# Reading a nanobody interface with a TusA family sulfurtransferase

The target is a sulfurtransferase TusA family protein from Alphaproteobacteria: METLDVRGLKCPLPVLKANKALRGMAPGAELLVLATDPAAEKDFPAFAEETGHGLVSLAKEDEVLRVVLRRREG

The starting binder is a 121-residue nanobody: QWQLVESGGGLVQAGGSLRLSCTASGRSDLPYFEGWYRQTAGNEREWVAFIGDDGFRLYADSVKGRFTISRDNAKNTVYLQMNSLKPEDTAVYYCARFEFPDDELGAYDYWGQGTPVTVSS

Computed backbone of the complex, before any changes:
């Protein structure tokens, strides 16, 4: 599973970098995103809905949001 | 020097439409996204829509289905077509460009001066 570290970045940058990473991945592959911007907790579900990528999990641990996204089919 | 120039703001009744334009006077080899933020008095800027150098488009929930972002590469211009406008869309709209260097945590950011949009009920 590929990891994208966007801790310290503010909205919309974590989502924009996640999109760039996902477009280089095979359909169905999963990306772990690490974020610290409080807005990311709301932004990643919205991003998944807008793009059609899967939101596999979203959990916060020690002020770090851990998002697992799945590259959409197609 | 990078410069972003917005135009197209104004006063419009609810349900109406406006098209914002943002022309950039610069060039870079970095991956980038261009788009729009908006800001009401006393609040932080909120993102609205972005388009990437690959044509990927991203919209905030509040504008999905009503706003369309597009890019004319020949004119180095990004457009925001705003349809079905609501009083809640009233804000100063800022054009923004983010460039993503490979080895940096952040991004280089460039901003326009802002163009006010007022939607009356």
């Amino acid at each position: 599973m590929e990891t994208l570290d966007v801790r310290g970045l503010k909205c919309p940058l974590p989502v924009l970098k996640a999109n760039k990473a996902l477009r280089g991945m095979a359909p169905g592959a999963e990306l772990l995103v690490l974020a610290t911007d409080p807005a990311a907790e709301k932004d990643f579900p919205a991003f998944a809905e807008e793009t059609g990528h899967g939101l596999v999990s979203l959990a916060k641990e020690d002020e770090v949001l851990r998002v697992v996204l799945r590259r959409r089919e197609g | 020097q990078w410069q972003l120039v917005e135009s197209g703001g104004g006063l419009v009744q609810a349900g109406g439409s406006l098209r914002l334009s943002c022309t950039a006077s610069g060039r870079s080899d970095l991956p980038y996204f261009e788009g729009w933020y908006r800001q009401t008095a006393g609040n932080e800027r909120e993102w609205v829509a972005f388009i990437g150098d690959d044509g990927f488009r991203l919209y905030a929930d509040s504008v999905k289905g009503r706003f369309t972002i597009s890019r004319d590469n020949a004119k180095n211009t990004v457009y925001l077509q705003m349809n079905s406008l609501k009083p809640e869309d009233t804000a100063v709209y800022y054009c923004a460009r983010f460039e993503f260097p490979d080895d940096e945590l952040g991004a280089y950011d460039y901003w326009g001066q802002g163009t006010p949009v007022t939607v009356s009920s």

The site is mostly helical. The target's C11, P12, L13, V15, L16 and F47 offer a nonpolar surface, accompanied by polar N19 and positively charged K17, K20 and R23. Numbering is sequential along each chain, with no antibody scheme.

Every binding verdict here comes from a prediction, and the structures too are computed rather than measured. Each mutant is built on and compared with the working design, the best one so far.

## 1. E104P

Which direction does the predicted affinity move with E104P?

Nowhere; it stays about level. In CDR3, E104 only grazes the target's K17, whereas proline makes a backbone hydrogen bond to it. Losses elsewhere, including the salt bridge from binder K64 to target E50, may offset this. The working design stands.

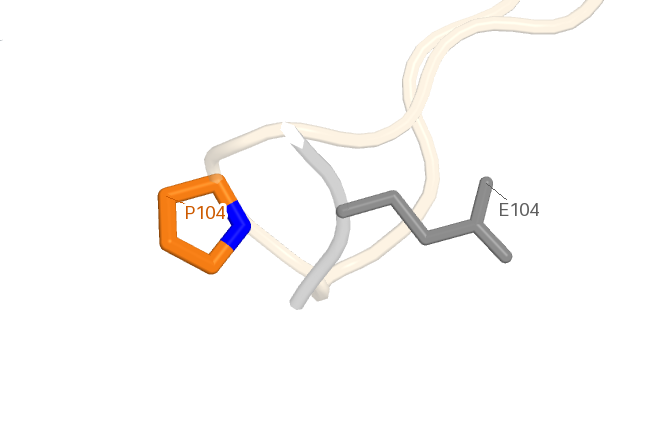
E104P, with the old binder laid onto the new pose, the old side chain gray and the new orange; target residues, otherwise blue, are too distant to be drawn. Dashes in these pictures mark polar contacts in a single prediction; the text counts only contacts that most of the models share.

## 2. D54N and Y59H

Would the mutant with D54N and Y59H be a stronger or a weaker candidate for binding?

Weaker, the prediction suggests. In CDR2, D54 forms a salt bridge with the target's R23, while Y59 brushes the target's E50. Losing the charge is a plausible cause, but the mutant cannot be placed reliably, so its contacts are unknown. Neither substitution is kept.

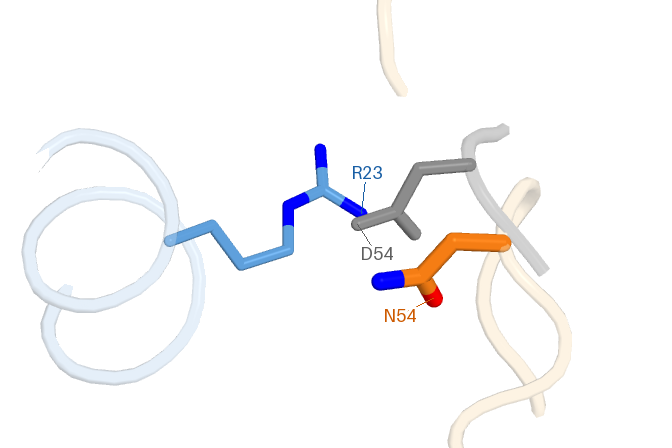
D54N, shown with the target's R23.

## 3. A107Y

Would you expect A107Y to loosen the binder's hold?

No, the modelled hold tightens. Alanine in CDR3 hardly reaches the target's L13, while tyrosine rests against it, probably burying more nonpolar surface. Binder F56 also gains the target's V15, although binder K64 loses its salt bridge. This becomes the working design.

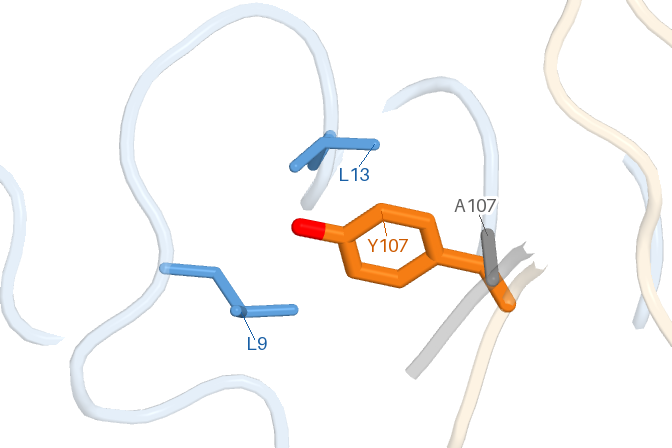
A107Y beside the target's L9 and L13, with the old binder laid onto the new pose.

## 4. F100L and E104P

Where does the computed affinity go with F100L and E104P?

Upward. In CDR3, leucine keeps phenylalanine's contacts with the target's L16, K17 and K20 but gives up L13. Binder P104 and P101 gain backbone hydrogen bonds to the target's K17, and binder Y107 reaches the target's L9. E104P alone is neutral in mutant 1, so the gain may come from leucine or from the combination. Both substitutions join the working design.

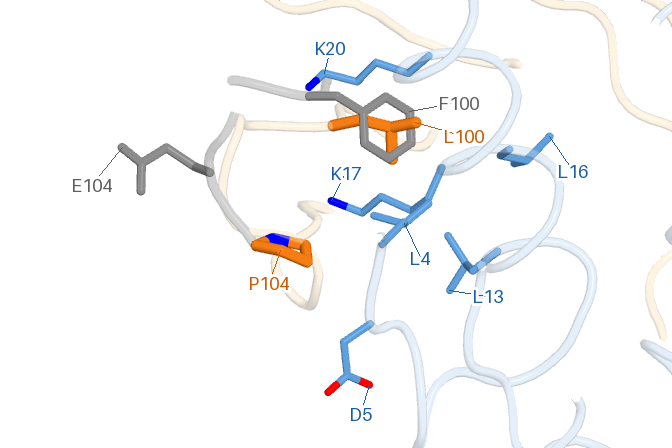
F100L and E104P with the target's L4, D5, L13, L16, K17 and K20.

## 5. F56Y and D103K

Do F56Y and D103K make a stronger or a weaker candidate?

Neither; it is predicted to be about equivalent. Tyrosine in CDR2 keeps the ring's contacts with the target's V15, N19, F47 and T51 and adds E50. CDR3 position 103 bonds to the target's K17 through its backbone both before and after, which may explain why charge reversal is tolerated. Neither is carried forward.

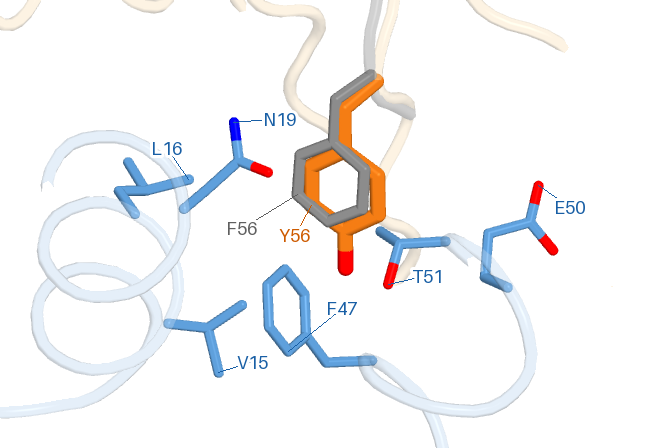
F56Y among the target's V15, L16, N19, F47, E50 and T51.

## 6. D54Q and L105V

Should D54Q and L105V loosen the hold on the target?

Yes, the predicted hold loosens greatly. Glutamine still lies against the target's R23 but lacks aspartate's salt bridge to it and hydrogen bond to the target's N19. In CDR3, the shorter valine loses leucine's contacts with the target's V6 and L9. Either loss could contribute, and the working design stays.

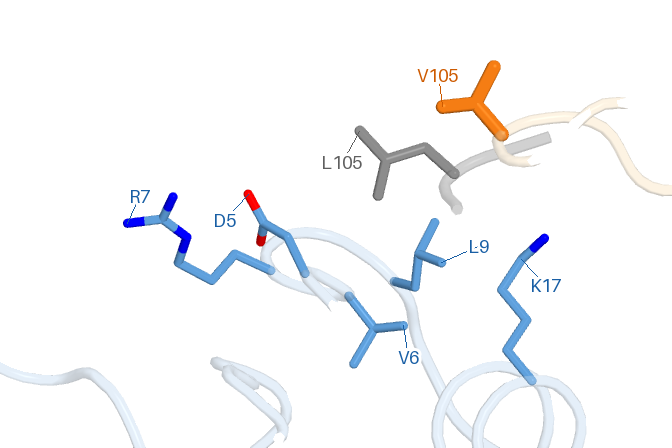
L105V with the target's D5, V6, R7, L9 and K17.

## 7. L100W and P101D

Which way does the modelled affinity move with L100W and P101D?

Sharply downward. Tryptophan retains leucine's partners and adds the target's L13, but aspartate loses proline's backbone bond to the target's K17 and finds no stable contact. Binder D102 also loses its salt bridge with the target's K20. Extra bulk or the missing proline may unsettle CDR3. Both are dropped.

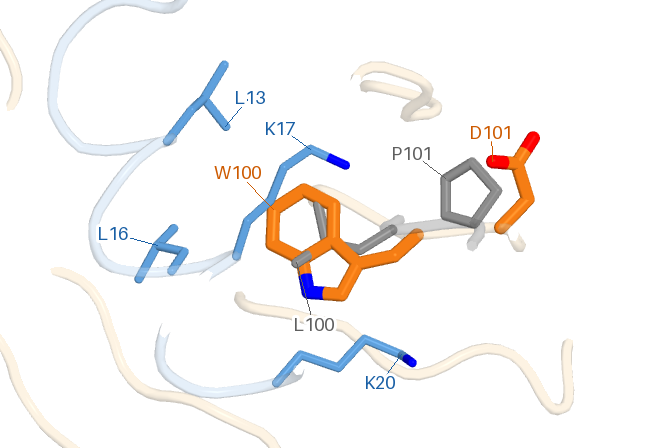
L100W and P101D with the target's L13, L16, K17 and K20.

## 8. D53E

Is the D53E mutant a stronger or a weaker candidate?

Neither; its computed binding is much the same. D53 in CDR2 forms a salt bridge with the target's R23, which the longer glutamate only skims. This particular bridge therefore seems dispensable, at least while the negative charge remains. The working design keeps D53.

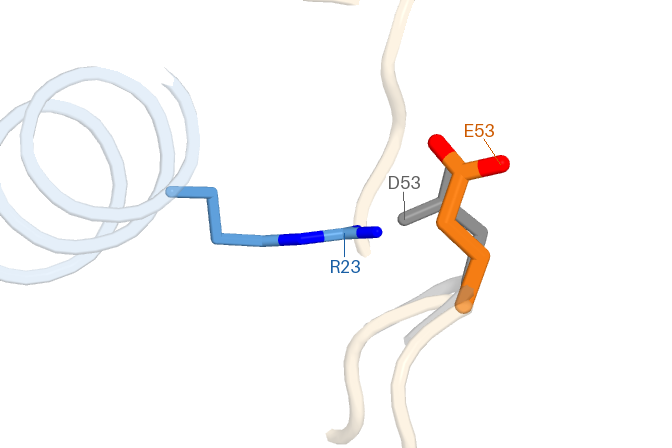
D53E beside the target's R23.

## 9. F98Y and D102Q

Would you expect F98Y and D102Q to loosen the binder's grip?

No, the predicted grip is essentially unchanged. In CDR3, tyrosine extends the ring's contact from the target's L13 to P12 and L16 as well, while glutamine gives up the salt bridge with the target's K20. Gain and loss may cancel, and neither substitution is adopted.

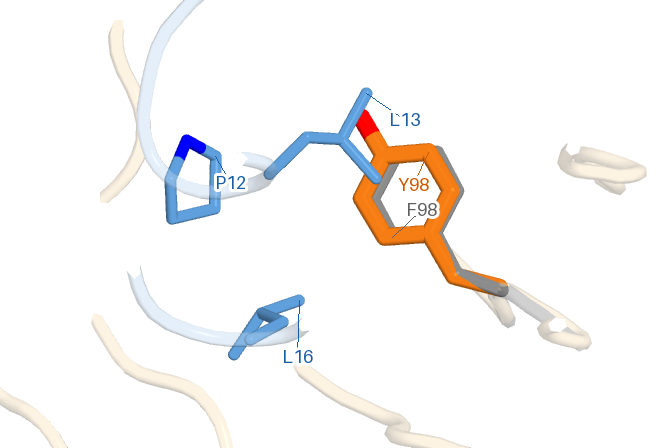
F98Y with the target's P12, L13 and L16.

## 10. D54L

In which direction does D54L shift the predicted affinity?

Steeply downward. Leucine still touches the target's R23, but its side chain can neither pair with that charge nor hydrogen-bond to the target's N19. Binder F56 and L58 also lose the target's V15. This lone substitution isolates the importance of D54 and, alongside mutants 2 and 6, suggests that its carboxylate matters. D54 stays.

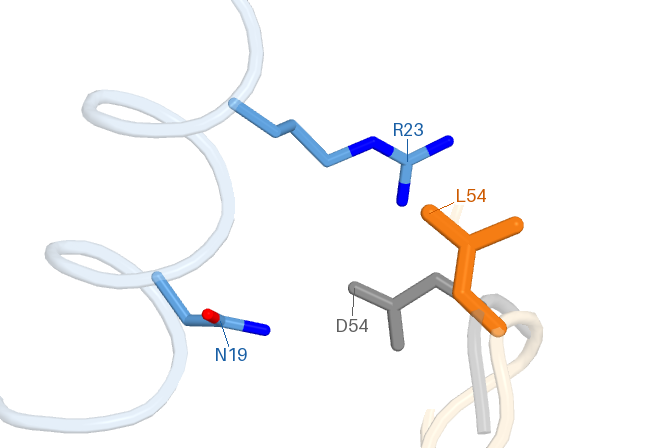
D54L with the target's N19 and R23.

## 11. F33T and L105E

Would F33T with L105E give a stronger or a weaker candidate?

Neither, according to the prediction. In CDR1, threonine keeps phenylalanine's contact with the target's L16 and trades N19 for P12. Glutamate loses leucine's contacts with the target's V6 and L9, while binder Y37 and F50 gain contacts with the target's C11, perhaps compensating. The working design is unchanged.

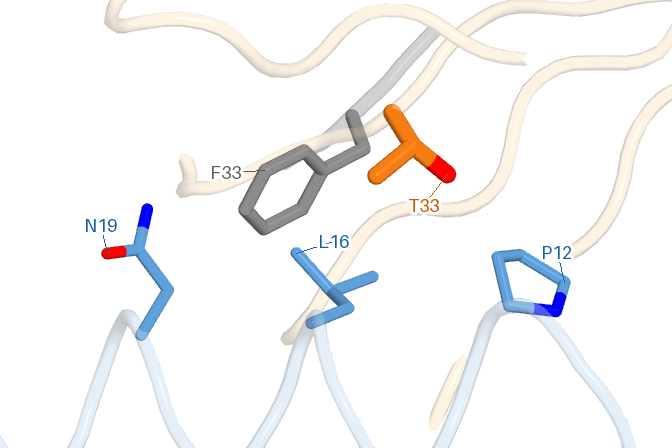
F33T with the target's P12, L16 and N19.

## 12. L105F

Is L105F likely to loosen the hold?

Yes, the modelled hold loosens. Phenylalanine keeps leucine's contacts with the target's V6 and L9 and adds R7. Binder P101 loses its backbone bond to the target's K17, but that also happens in neutral mutants, so the contacts do not explain the decline. L105 is retained.

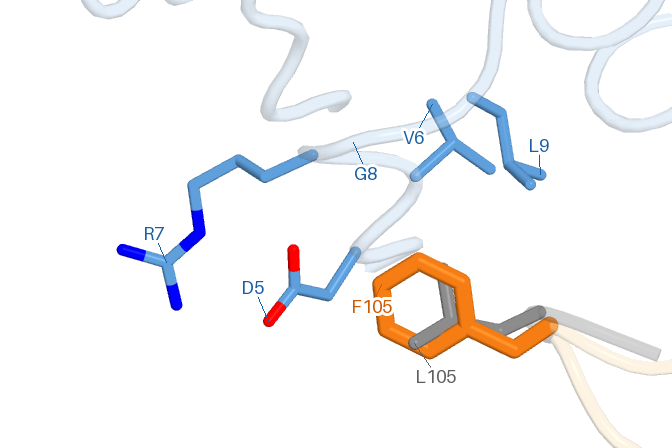
L105F with the target's D5, V6, R7, G8 and L9.

## 13. F56H and L58N

Where do F56H and L58N take the computed affinity?

Far downward. Histidine hydrogen-bonds to the target's R72 but gives up phenylalanine's close fit against V15, N19, F47 and T51. Asparagine merely grazes that patch, where leucine leans on the target's V15. Together, these polar CDR2 side chains probably cover a largely nonpolar surface poorly. Neither is kept.

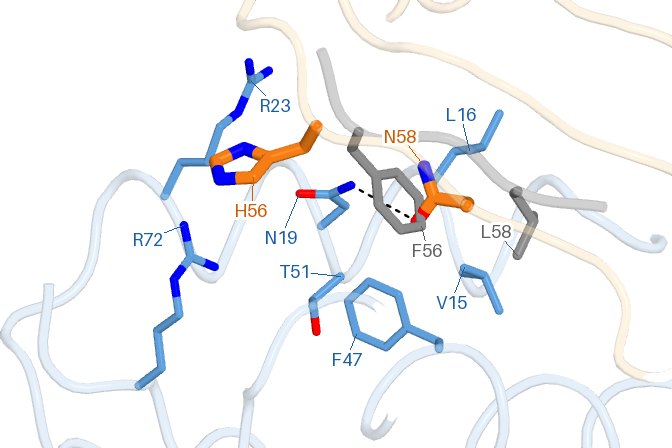
F56H and L58N with the target's V15, L16, N19, R23, F47, T51 and R72.

## 14. L58F and L100S

Is a mutant carrying L58F and L100S a stronger or a weaker candidate?

Much weaker, by prediction. Position 58 shifts from the target's V15 to D43, A46 and F47. Small, polar serine loses leucine's contacts with the target's L16, K17 and K20, and binder L105 leaves the target's V6 and L9. Reduced CDR3 packing is a likely cause, though L58F may contribute. Both are set aside.

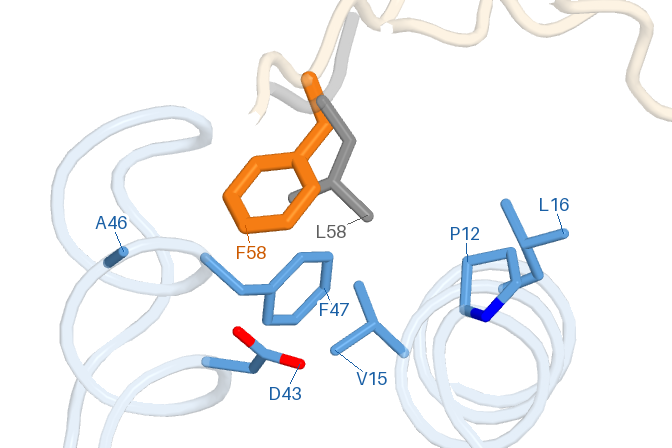
L58F with the target's P12, V15, L16, D43, A46 and F47.

## 15. F33R and D53W

Would you expect F33R and D53W to weaken the grip?

Yes, the predicted grip weakens greatly. Arginine keeps the contact with the target's L16 and hydrogen-bonds to N19, but brings positive charge toward an already positive helix. Tryptophan lies against the target's R23, which loses its salt bridges to both binder positions 53 and 54. Poorer charge matching may be responsible. The working design stands.

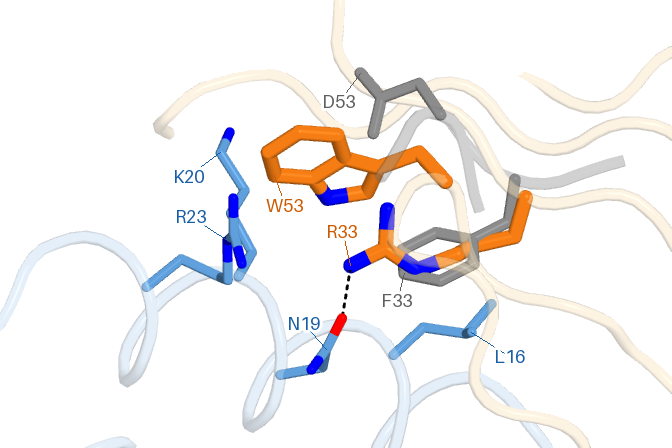
F33R and D53W with the target's L16, N19, K20 and R23.

## 16. D103W and Y107L

Which way does the expected affinity move with D103W and Y107L?

Downward. Tryptophan loses aspartate's backbone bond to the target's K17, and leucine keeps tyrosine's contact with the target's L13 but not L9. Binder L100 also leaves the target's L16. CDR3 appears to sit less snugly, though neither substitution can be singled out. Neither is carried forward.

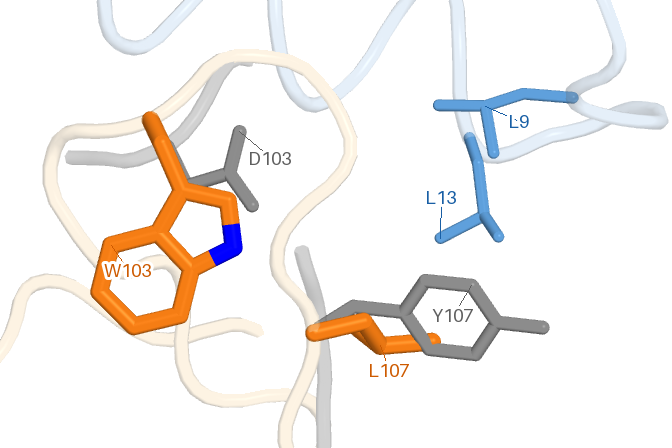
Y107L and D103W with the target's L9 and L13.

## 17. F33V and F50M

Would F33V and F50M make a stronger or a weaker candidate?

Much stronger, the prediction indicates. Valine in CDR1 keeps the target's L16 and exchanges N19 for P12. Methionine in CDR2 keeps the target's P12 and adds V15. Binder L58 now reaches the target's A46 and F47, and binder D61 meets the target's K42. Replacing two rigid rings with slimmer nonpolar side chains may let the surfaces settle together, with the credit belonging to the pair. This becomes the working design.

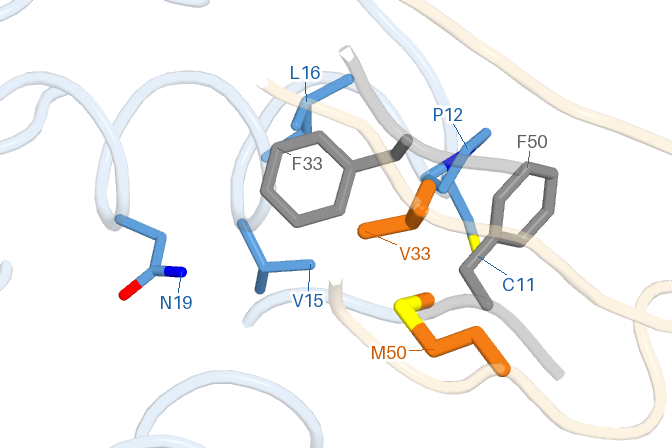
F33V and F50M with the target's C11, P12, V15, L16 and N19.

## What the target wants from a binder

The best design overall is mutant 17, carrying F33V, F50M, F100L, E104P and A107Y: QWQLVESGGGLVQAGGSLRLSCTASGRSDLPYVEGWYRQTAGNEREWVAMIGDDGFRLYADSVKGRFTISRDNAKNTVYLQMNSLKPEDTAVYYCARFELPDDPLGYYDYWGQGTPVTVSS

Its predicted binding is far better than that of the start, and its interface is modelled with confidence.

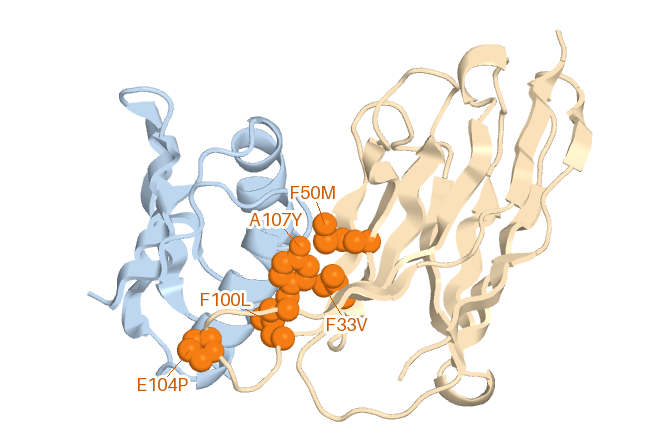
The whole final complex, with the target pale blue, the binder pale orange and side chains that differ from the start as orange spheres.

The predictions favor a nonpolar core of well-matched sizes. Binder V33 and M50 together cover the target's P12, V15 and L16. An aromatic ring at binder position 56 and leucine at 58 cover the target's V15 and F47. In CDR3, aromatic rings at 98 and 107 meet the target's L13, while leucine at 100 lies along the target's L16, K17 and K20.

Among polar contacts, the clearest predicted preference is aspartate at binder position 54, which engages the target's N19 and R23. The salt bridges from binder positions 53 and 102 appear more negotiable.

The predictions argue against replacing D54 with an uncharged residue or placing phenylalanine at 105. With less certainty, because the substitutions come in pairs, they also disfavor polar replacements for both F56 and L58, very small or very large side chains at 100, arginine at 33 with tryptophan at 53, and tryptophan at 103 with leucine at 107.